The binder covered a mostly helical surface of the bacterial ribonuclease VapC, where nonpolar side chains lay among arginines and acidic residues. It was an 82-residue minibinder that met this target with three helices and the loop before the third.

Target sequence: MIFVDTSVFMYAVGREHPLRQSARDFLEHSVEARSRLVTSAEVLQELLHAYIPADRITTLDAALTLARSLTEVWSVEEADVVHARTLADRHRALGARDLIHLACCQRRGVTEIKTFDRALASAFG

Starting binder sequence: SQEERVARFLRRFHRRFAALLARLERVEAEPRSSARLERRYARIARAVRRLLKLFMRFPDDAGVGDTTEDGGDIFMAERNGQ

Co-folded model of the target and the binder:
């Protein structure tokens, strides 16, 4: 299982950019590689948070469709949030959303991530 | 309208993609792997990849992503400004 964070979906549906092709290549080859892709409702919320204030509703719908079609989407549970609070003491460089991503993965035994966020990638080792 | 065209595209993509993934899941559920099952898996997986390529061209073809900021710029701004 590979956890796929918000950055992958946003680059994949965004304008032409070197990371766009990297995001698209990862997603396009994931099924042939037999990679089981997972994400969480926190990632979906992060997409809403980014696109709704910018009035990018059509881009948002494309990103949500991509994520919901390609991944198993986890609910975020109270226990995930409580665990993220404990992780904050050891991961001072991570924001709250990234702490929730790390907590969701740790509690479910997922140790592999695809992200373009260096701080989050470093937390997975 | 552009919104209606986008909505129809997304619904069609979702339906086709779900159908292909369900077929892959059935192949993976077979109790014993074989060369025939591996070829079937590979064929369906290539169909999924082709569908994804069409989907990812959609923002360019529909003019959806041609604004002052892209998704990557928005993502970086959110991470730095949160």
């Amino acid at each position: 299982m590979i956890f796929v964070d918000t950055s992958v979906f946003m680059y994949a549906v965004g304008r032409e950019h070197p990371l766009r092709q990297s995001a698209r290549d990862f997603l396009e080859h994931s099924v042939e590689a037999r990679s089981r892709l997972v994400t969480s409702a926190e990632v979906l919320q992060e997409l809403l948070h980014a696109y709704i204030p910018a009035d990018r509703i059509t881009t948002l719908d494309a990103a949500l469709t991509l994520a919901r079609s390609l991944t198993e989407v986890w609910s975020v549970e109270e226990a995930d949030v409580v665990h993220a609070r404990t992780l904050a003491d050891r991961h001072r460089a991570l924001g709250a959303r990234d702490l929730i991503h790390l907590a969701c993965c740790q509690r479910r035994g997922v140790t592999e991530i695809k992200t373009f966020d260096r701080a989050l990638a470093s937390a997975f080792g | 309208s552009q919104e209606e065209r986008v909505a129809r595209f997304l619904r069609r993509f979702h339906r086709r993609f779900a159908a292909l993934l369900a077929r892959l899941e059935r192949v993976e559920a077979e109790p014993r792997s074989s060369a025939r099952l591996e070829r079937r898996y590979a064929r369906i997986a290539r169909a999924v990849r082709r569908l994804l390529k069409l989907f990812m061209r959609f923002p360019d073809d529909a003019g959806v992503g041609d604004t002052t900021e892209d998704g990557g710029d928005i993502f970086m701004a959110e991470r730095n400004g949160q």

All structures and binding outcomes were computed, and experiments might show otherwise. Each variant was compared with the working design, meaning the best sequence up to that point, and its substitutions were carried forward only where stated.

## Trial 1: Gln82Ala

With Gln82Ala, binding to the target was predicted to be comparable. The binder's terminal glutamine had hydrogen-bonded to target His49 and Arg97, whereas alanine made no lasting contact, suggesting that these bonds contributed little.

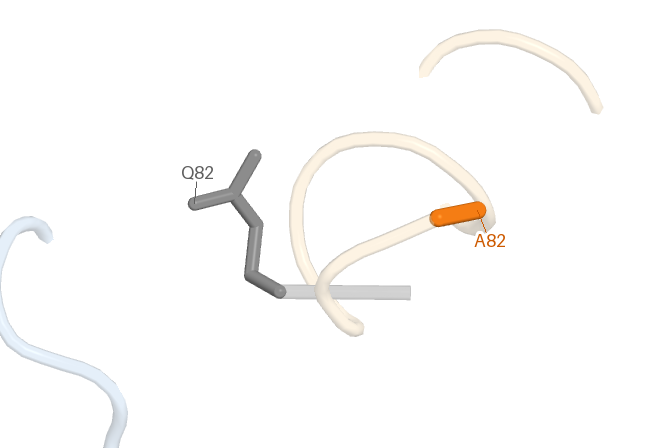
Gln82Ala, with the old binder overlaid on the new pose, the old side chain gray and the new one orange; target residues, blue in close-ups, were too distant to draw. Each close-up shows one of several predicted models, with close polar atoms joined by dashes; some don't hold up in repeat predictions, and the text doesn't count them.

## Trial 2: Leu24Val/Arg46Ile/Phe55Tyr

The Leu24Val/Arg46Ile/Phe55Tyr variant was predicted to bind far less tightly than the working design. It could not be placed reliably. Binder Leu24 and Arg46 had only grazed the target, while Phe55 in helix 2 had rested against target Ala62, Thr65 and Leu66. Burying a hydroxyl there may have been costly, although that substitution was not tested alone.

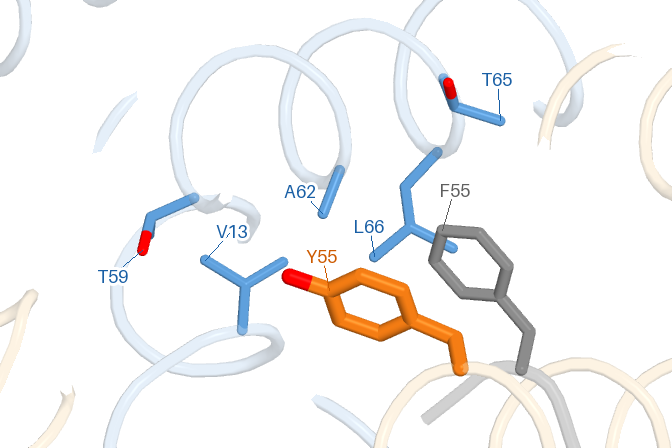
Phe55Tyr with target Val13, Thr59, Ala62, Thr65 and Leu66.

## Trial 3: Met56Arg

With Met56Arg present, the binder's hold was expected to loosen greatly. The helix 2 methionine had lain against target Arg24, Leu27 and Glu28, and the variant had no dependable pose. Arginine plausibly brought a positive charge into a partly nonpolar site beside target Arg24.

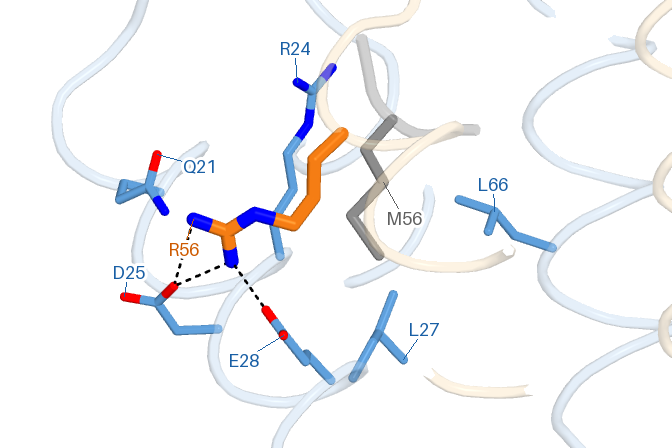
Met56Arg among target residues including Arg24, Leu27, Glu28 and Leu66.

## Trial 4: Asp70His/Gly71Tyr

When Asp70His/Gly71Tyr was introduced, predicted binding remained similar. In the loop, histidine traded a salt bridge with target Arg15 for a hydrogen bond to its backbone. Tyrosine, at the start of helix 3, reached target Tyr51, Ala54 and Arg56 without evident net benefit.

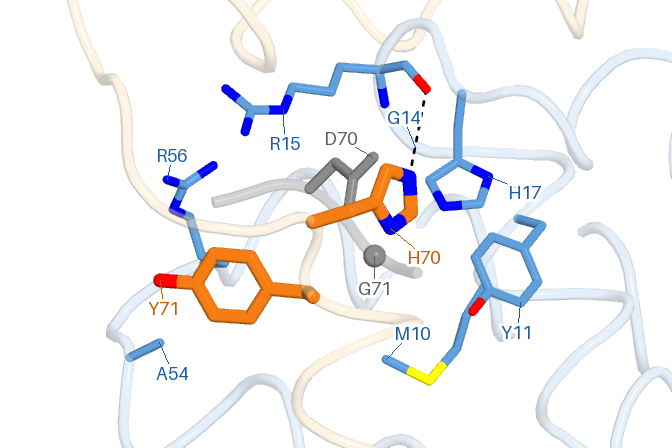
Asp70His/Gly71Tyr with target residues including Tyr11, Arg15, His17, Ala54 and Arg56.

## Trial 5: Val6Asn/Met76Gly/Glu78Asn

The modelled Val6Asn/Met76Gly/Glu78Asn complex was about as tight as that of the working design. Binder position 6 in helix 1 largely left target Thr58. In helix 3, position 76 lost a marginal contact with target Tyr11, and position 78 released target His49 and Ala50. A new salt bridge from binder Lys53 to target Glu28 may have compensated.

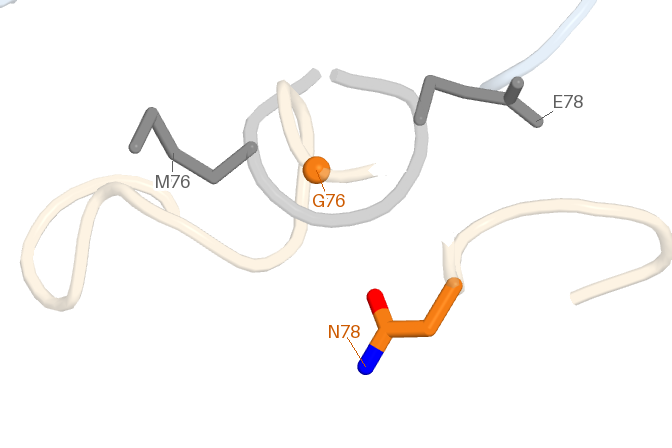
Met76Gly/Glu78Asn, with the old binder overlaid on the new pose and no target residue near enough to draw.

## Trial 6: Met56Phe

Once Met56Phe was present, the binder's predicted hold tightened, and the substitution was carried forward. Like methionine, the ring contacted target Arg24 and Glu28, but it reached Ala12 and Leu66 in place of Leu27. A larger, more rigid hydrophobic group probably filled this site better. Binder Lys53 also gained a salt bridge to target Glu28.

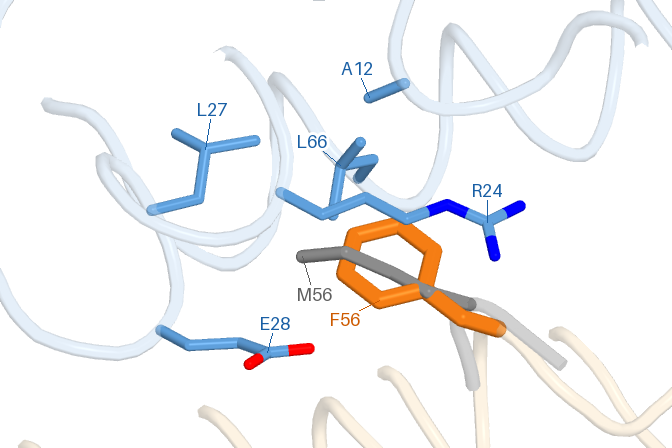
Met56Phe with target Ala12, Arg24, Leu27, Glu28 and Leu66.

## Trial 7: Ala45Trp

With Ala45Trp, binding was expected to be comparable. The helix 2 tryptophan stayed against target Val31 and exchanged target Glu32 for Arg34. Binder Glu38 lost its salt bridge to that arginine, so gains and losses may have balanced.

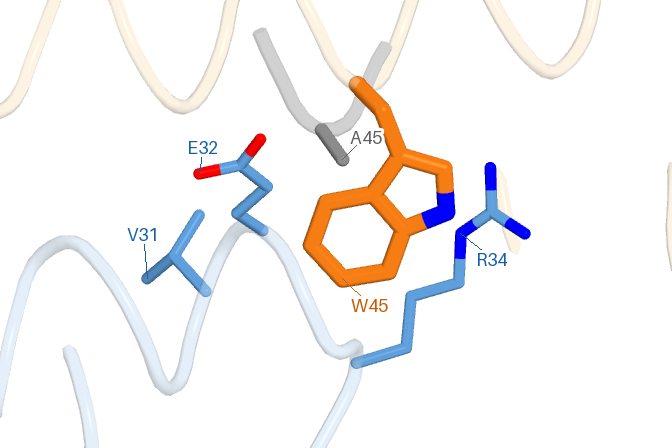
Ala45Trp with target Val31, Glu32 and Arg34.

## Trial 8: Leu52Lys/Glu69Trp/Asp70Glu

The Leu52Lys/Glu69Trp/Asp70Glu variant was computed to bind much less tightly than the working design. Lysine in helix 2 found hydrogen bonds to target Ser30 and the Leu27 backbone, but placed a charged side chain where leucine had met target Leu70. The two loop positions lost salt bridges to target Arg56 and Arg15, and the binder shifted. Charge burial, lost ion pairs or both could have been responsible.

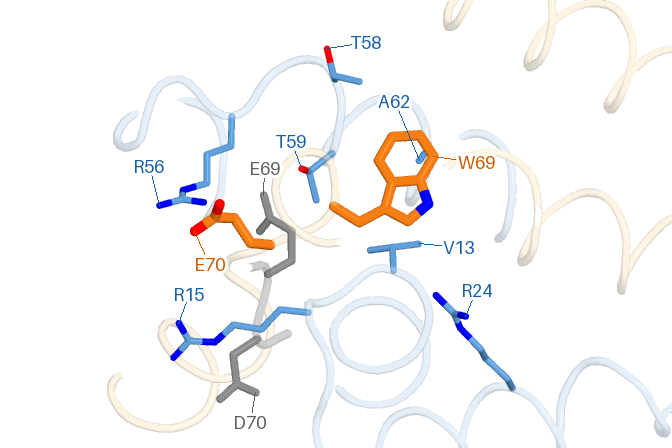
Glu69Trp/Asp70Glu near target Arg15, Arg56 and Thr59, with the old binder overlaid on the new pose.

## Trial 9: Ala45His/Phe75Asp

With Ala45His/Phe75Asp in place, the binder's hold was predicted to stay about the same. Histidine hydrogen-bonded to the backbone of target Val31, while aspartate abandoned the packing of helix 3 against target Thr6, Ser7 and Met10, and the binder moved. The contacts did not clearly explain why losing the ring was tolerated.

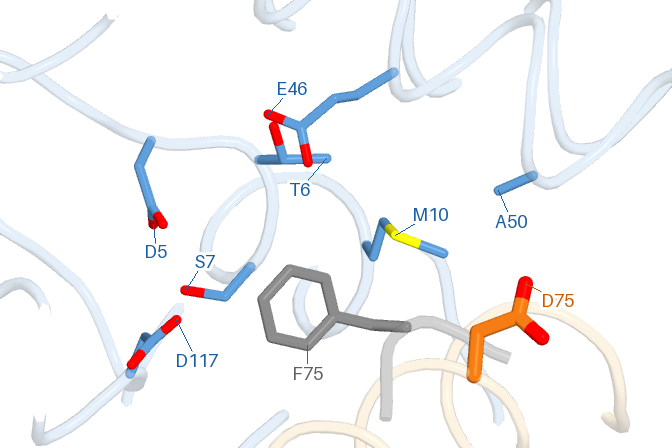
Phe75Asp with target residues including Thr6, Ser7, Met10 and Glu46.

## Trial 10: Tyr41Gln

When Tyr41Gln was made, computed binding was essentially unchanged. This helix 2 position exchanged a hydrogen bond to the backbone of target Val31 for one to target Arg34. That arginine switched its salt bridge from binder Glu38 to binder Glu28, apparently an even trade.

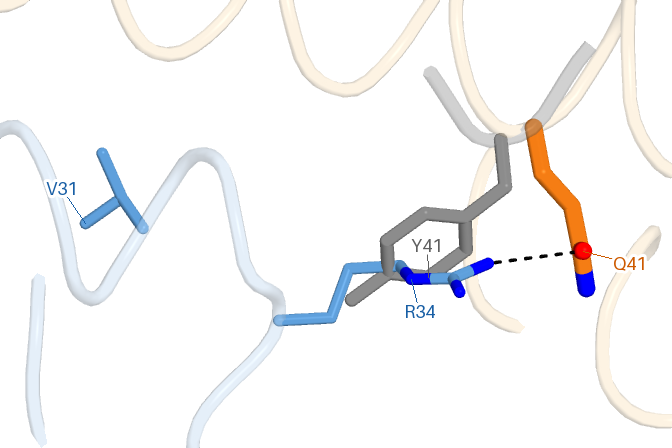
Tyr41Gln with target Val31 and Arg34.

## Trial 11: Tyr41Ala/Thr68Gly

The Tyr41Ala/Thr68Gly variant was predicted to bind more tightly than the working design and replaced it. Alanine gave up most of tyrosine's contacts, but target Arg34 now met binder Leu24 and Ala45 and paired with binder Glu28. Glycine brushed target Arg15, Arg56 and Thr59, where threonine had made no stable contact. Extra room or loop flexibility may have helped, but neither substitution was isolated.

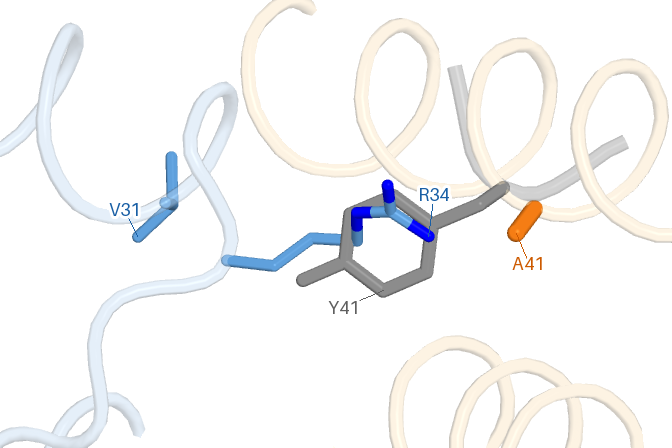
Tyr41Ala with target Val31 and Arg34.

## Trial 12: Phe56Glu/Gly68Tyr/Glu69Gly

With Phe56Glu/Gly68Tyr/Glu69Gly present, the modelled hold loosened sharply. No reliable binding arrangement emerged. The substitutions removed the ring lying against target Ala12 and Leu66, added bulk to the loop and deleted a salt-bridge partner of target Arg56. Charge at binder position 56 was a likely cause, given Met56Arg, though the loop changes could have contributed.

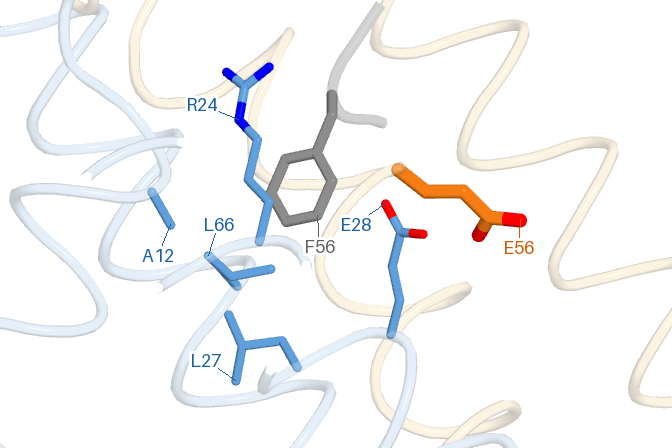
Phe56Glu overlaid on the earlier design's pose, with target Ala12, Arg24, Leu27, Glu28 and Leu66.

## Trial 13: Glu69Ile/Gly71Ser

With Glu69Ile/Gly71Ser, binding was predicted to be similar. Isoleucine could not keep the salt bridge to target Arg56, while serine settled against target Met10 and hydrogen-bonded to Tyr51, both of which glycine had scarcely reached. These effects may have cancelled.

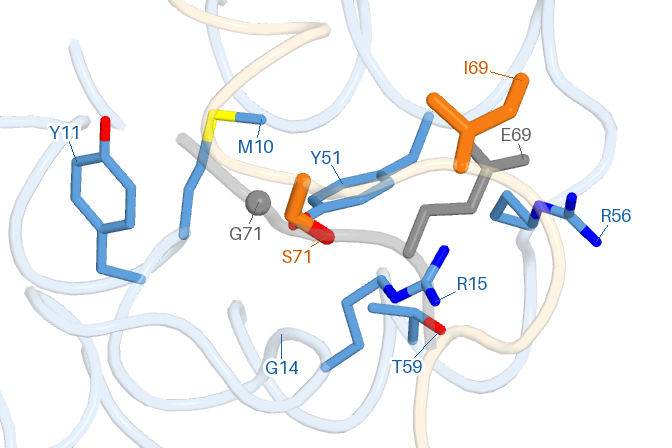
Glu69Ile/Gly71Ser with target residues including Met10, Arg15, Tyr51 and Arg56.

## Trial 14: Glu69Arg/Ile74Ala

The Glu69Arg/Ile74Ala variant was expected to bind about as tightly as the working design. It lost the loop's salt bridge to target Arg56 and isoleucine's packing against target Met10, Ala50 and Tyr51. New hydrogen bonds from binder Asp73 to target Tyr11 and His17 possibly offset this.

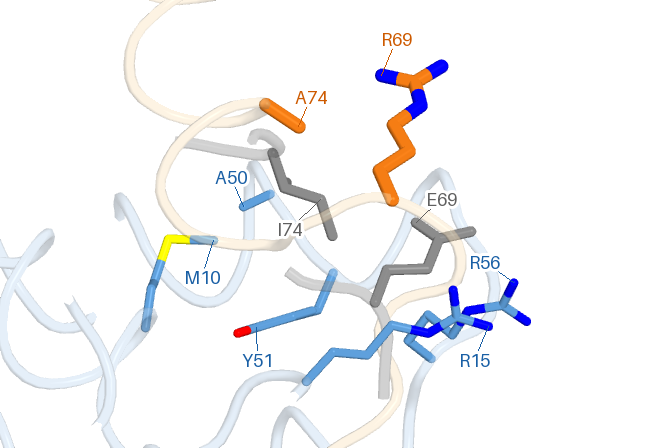
Glu69Arg/Ile74Ala with target Met10, Arg15, Ala50, Tyr51 and Arg56.

## Trial 15: Val48Met/Pro59Leu/Gly71Ile

With Val48Met/Pro59Leu/Gly71Ile in place, the binder's hold was predicted to tighten, and all three were retained. Methionine preserved the contact with target Val31. Leucine, late in helix 2, reached target Val13 and Ala62, whereas proline had lacked a steady partner, and isoleucine lay against target Met10 and Tyr51. Added nonpolar packing and removal of a helical proline were plausible causes, but their shares could not be separated.

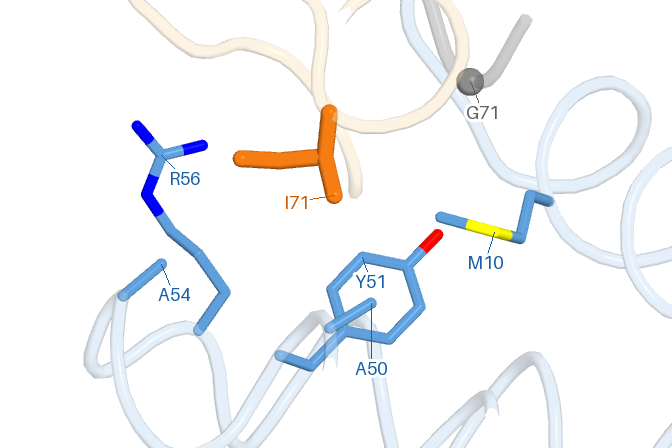
Gly71Ile with target Met10, Ala50, Tyr51, Ala54 and Arg56, the old binder overlaid on the new pose.

## Trial 16: Arg46Ser/Thr67Leu

When Arg46Ser/Thr67Leu was introduced, modelled binding remained comparable. Serine hydrogen-bonded to target Glu32, against which arginine had rested. Leucine kept the loop against target Arg56 without threonine's hydrogen bond, suggesting that this bond was dispensable.

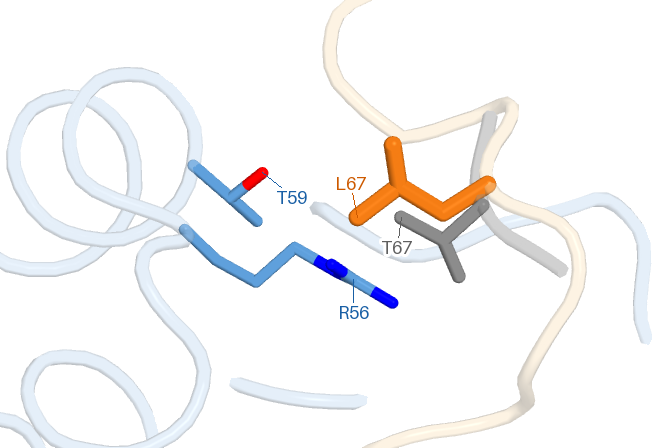
Thr67Leu with target Arg56 and Thr59.

## Trial 17: Glu69Pro

The predicted Glu69Pro complex was about as tight as that of the working design. Glutamate by then only skimmed target Arg56. With proline, the backbone at binder positions 67 and 69 hydrogen-bonded to that arginine, apparently standing in for the side-chain contacts of binder Thr67.

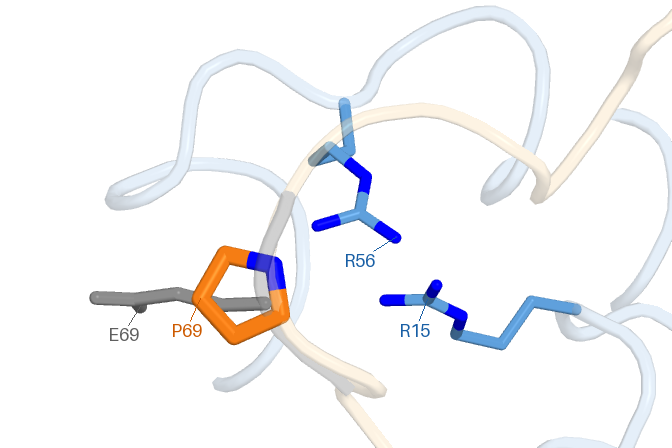
Glu69Pro with target Arg15 and Arg56.

## Trial 18: Val6Ile/His14Arg/Thr67Glu

With Val6Ile/His14Arg/Thr67Glu present, the binder was expected to keep a similar hold. Isoleucine stayed on target Thr58, and glutamate bonded to target Arg56 through its own backbone. In helix 1, arginine gave up histidine's hydrogen bond to target Ser69 and lay beside target Arg68, where packing may have offset repulsion.

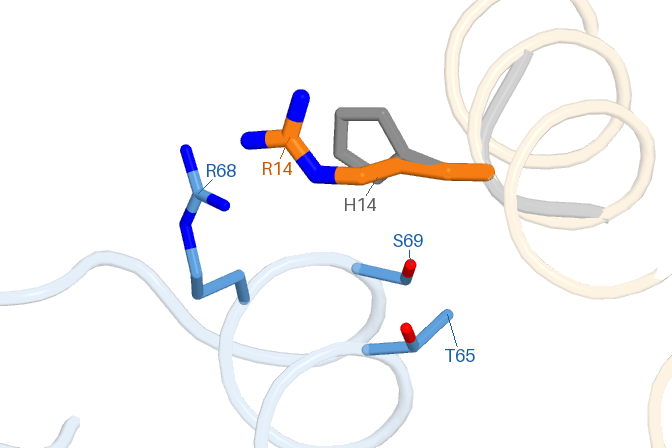
His14Arg with target Thr65, Arg68 and Ser69.

## Trial 19: Ala42Leu/Thr67Ser/Met76His

With Ala42Leu/Thr67Ser/Met76His, predicted binding was comparable. Leucine lost alanine's faint contact with target Arg34, and serine engaged target Arg56 through the binder backbone. Histidine relinquished methionine's packing against target Ser7, Tyr11 and Asp117, perhaps balanced by a new salt bridge between binder Arg46 and target Glu32.

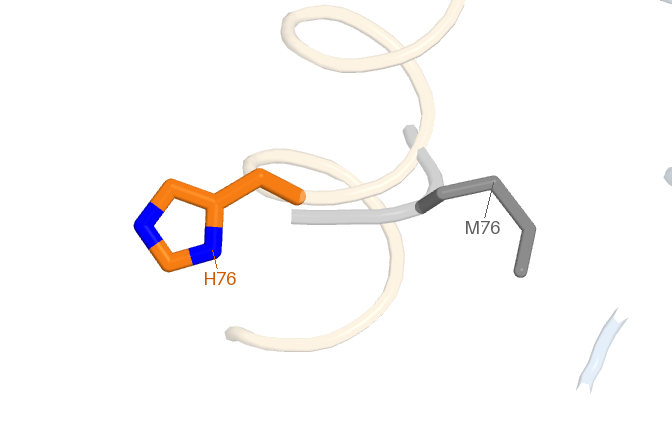
Met76His, with the old binder overlaid on the new pose and no target residue near enough to draw.

## The resulting design

The best design came from trial 15 and carried Tyr41Ala/Val48Met/Met56Phe/Pro59Leu/Thr68Gly/Gly71Ile. It was predicted to bind far better than the starting sequence, and its interface was modelled with confidence.

Final binder sequence: SQEERVARFLRRFHRRFAALLARLERVEAEPRSSARLERRAARIARAMRRLLKLFFRFLDDAGVGDTGEDIGDIFMAERNGQ

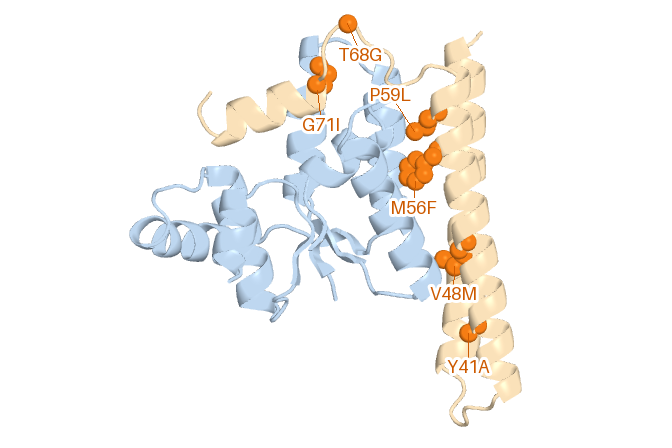
The whole final complex, with the target pale blue, the binder pale orange and side chains that differ from the start as orange spheres.

The predictions favored a hydrophobic face on binder helix 2, with Leu52, Phe55, Phe56 and Leu59 covering target Ala12, Val13, Leu27, Ala62, Leu66 and Leu70. The evidence was clearest at position 56, where phenylalanine alone improved on methionine. Binder Leu10, Phe13 and Phe17 extended this face along helix 1 but were never varied. Nonpolar Met48, Leu59 and Ile71 were favored as a group, as were the small residues Ala41 and Gly68.

Complementary charges bordered this packing, though their importance was untested: binder Arg49 and Lys53 paired with target Glu28, binder Asp60 with target Arg20 and Arg24, and binder Arg79 with target Asp5, Glu46, Asp98 and Asp117. Binder positions 6, 45 and 67 and much of helix 3 tolerated varied side chains. The predictions argued chiefly against charge at binder position 56 and, less certainly because other substitutions accompanied them, against lysine at 52 and tyrosine at 55.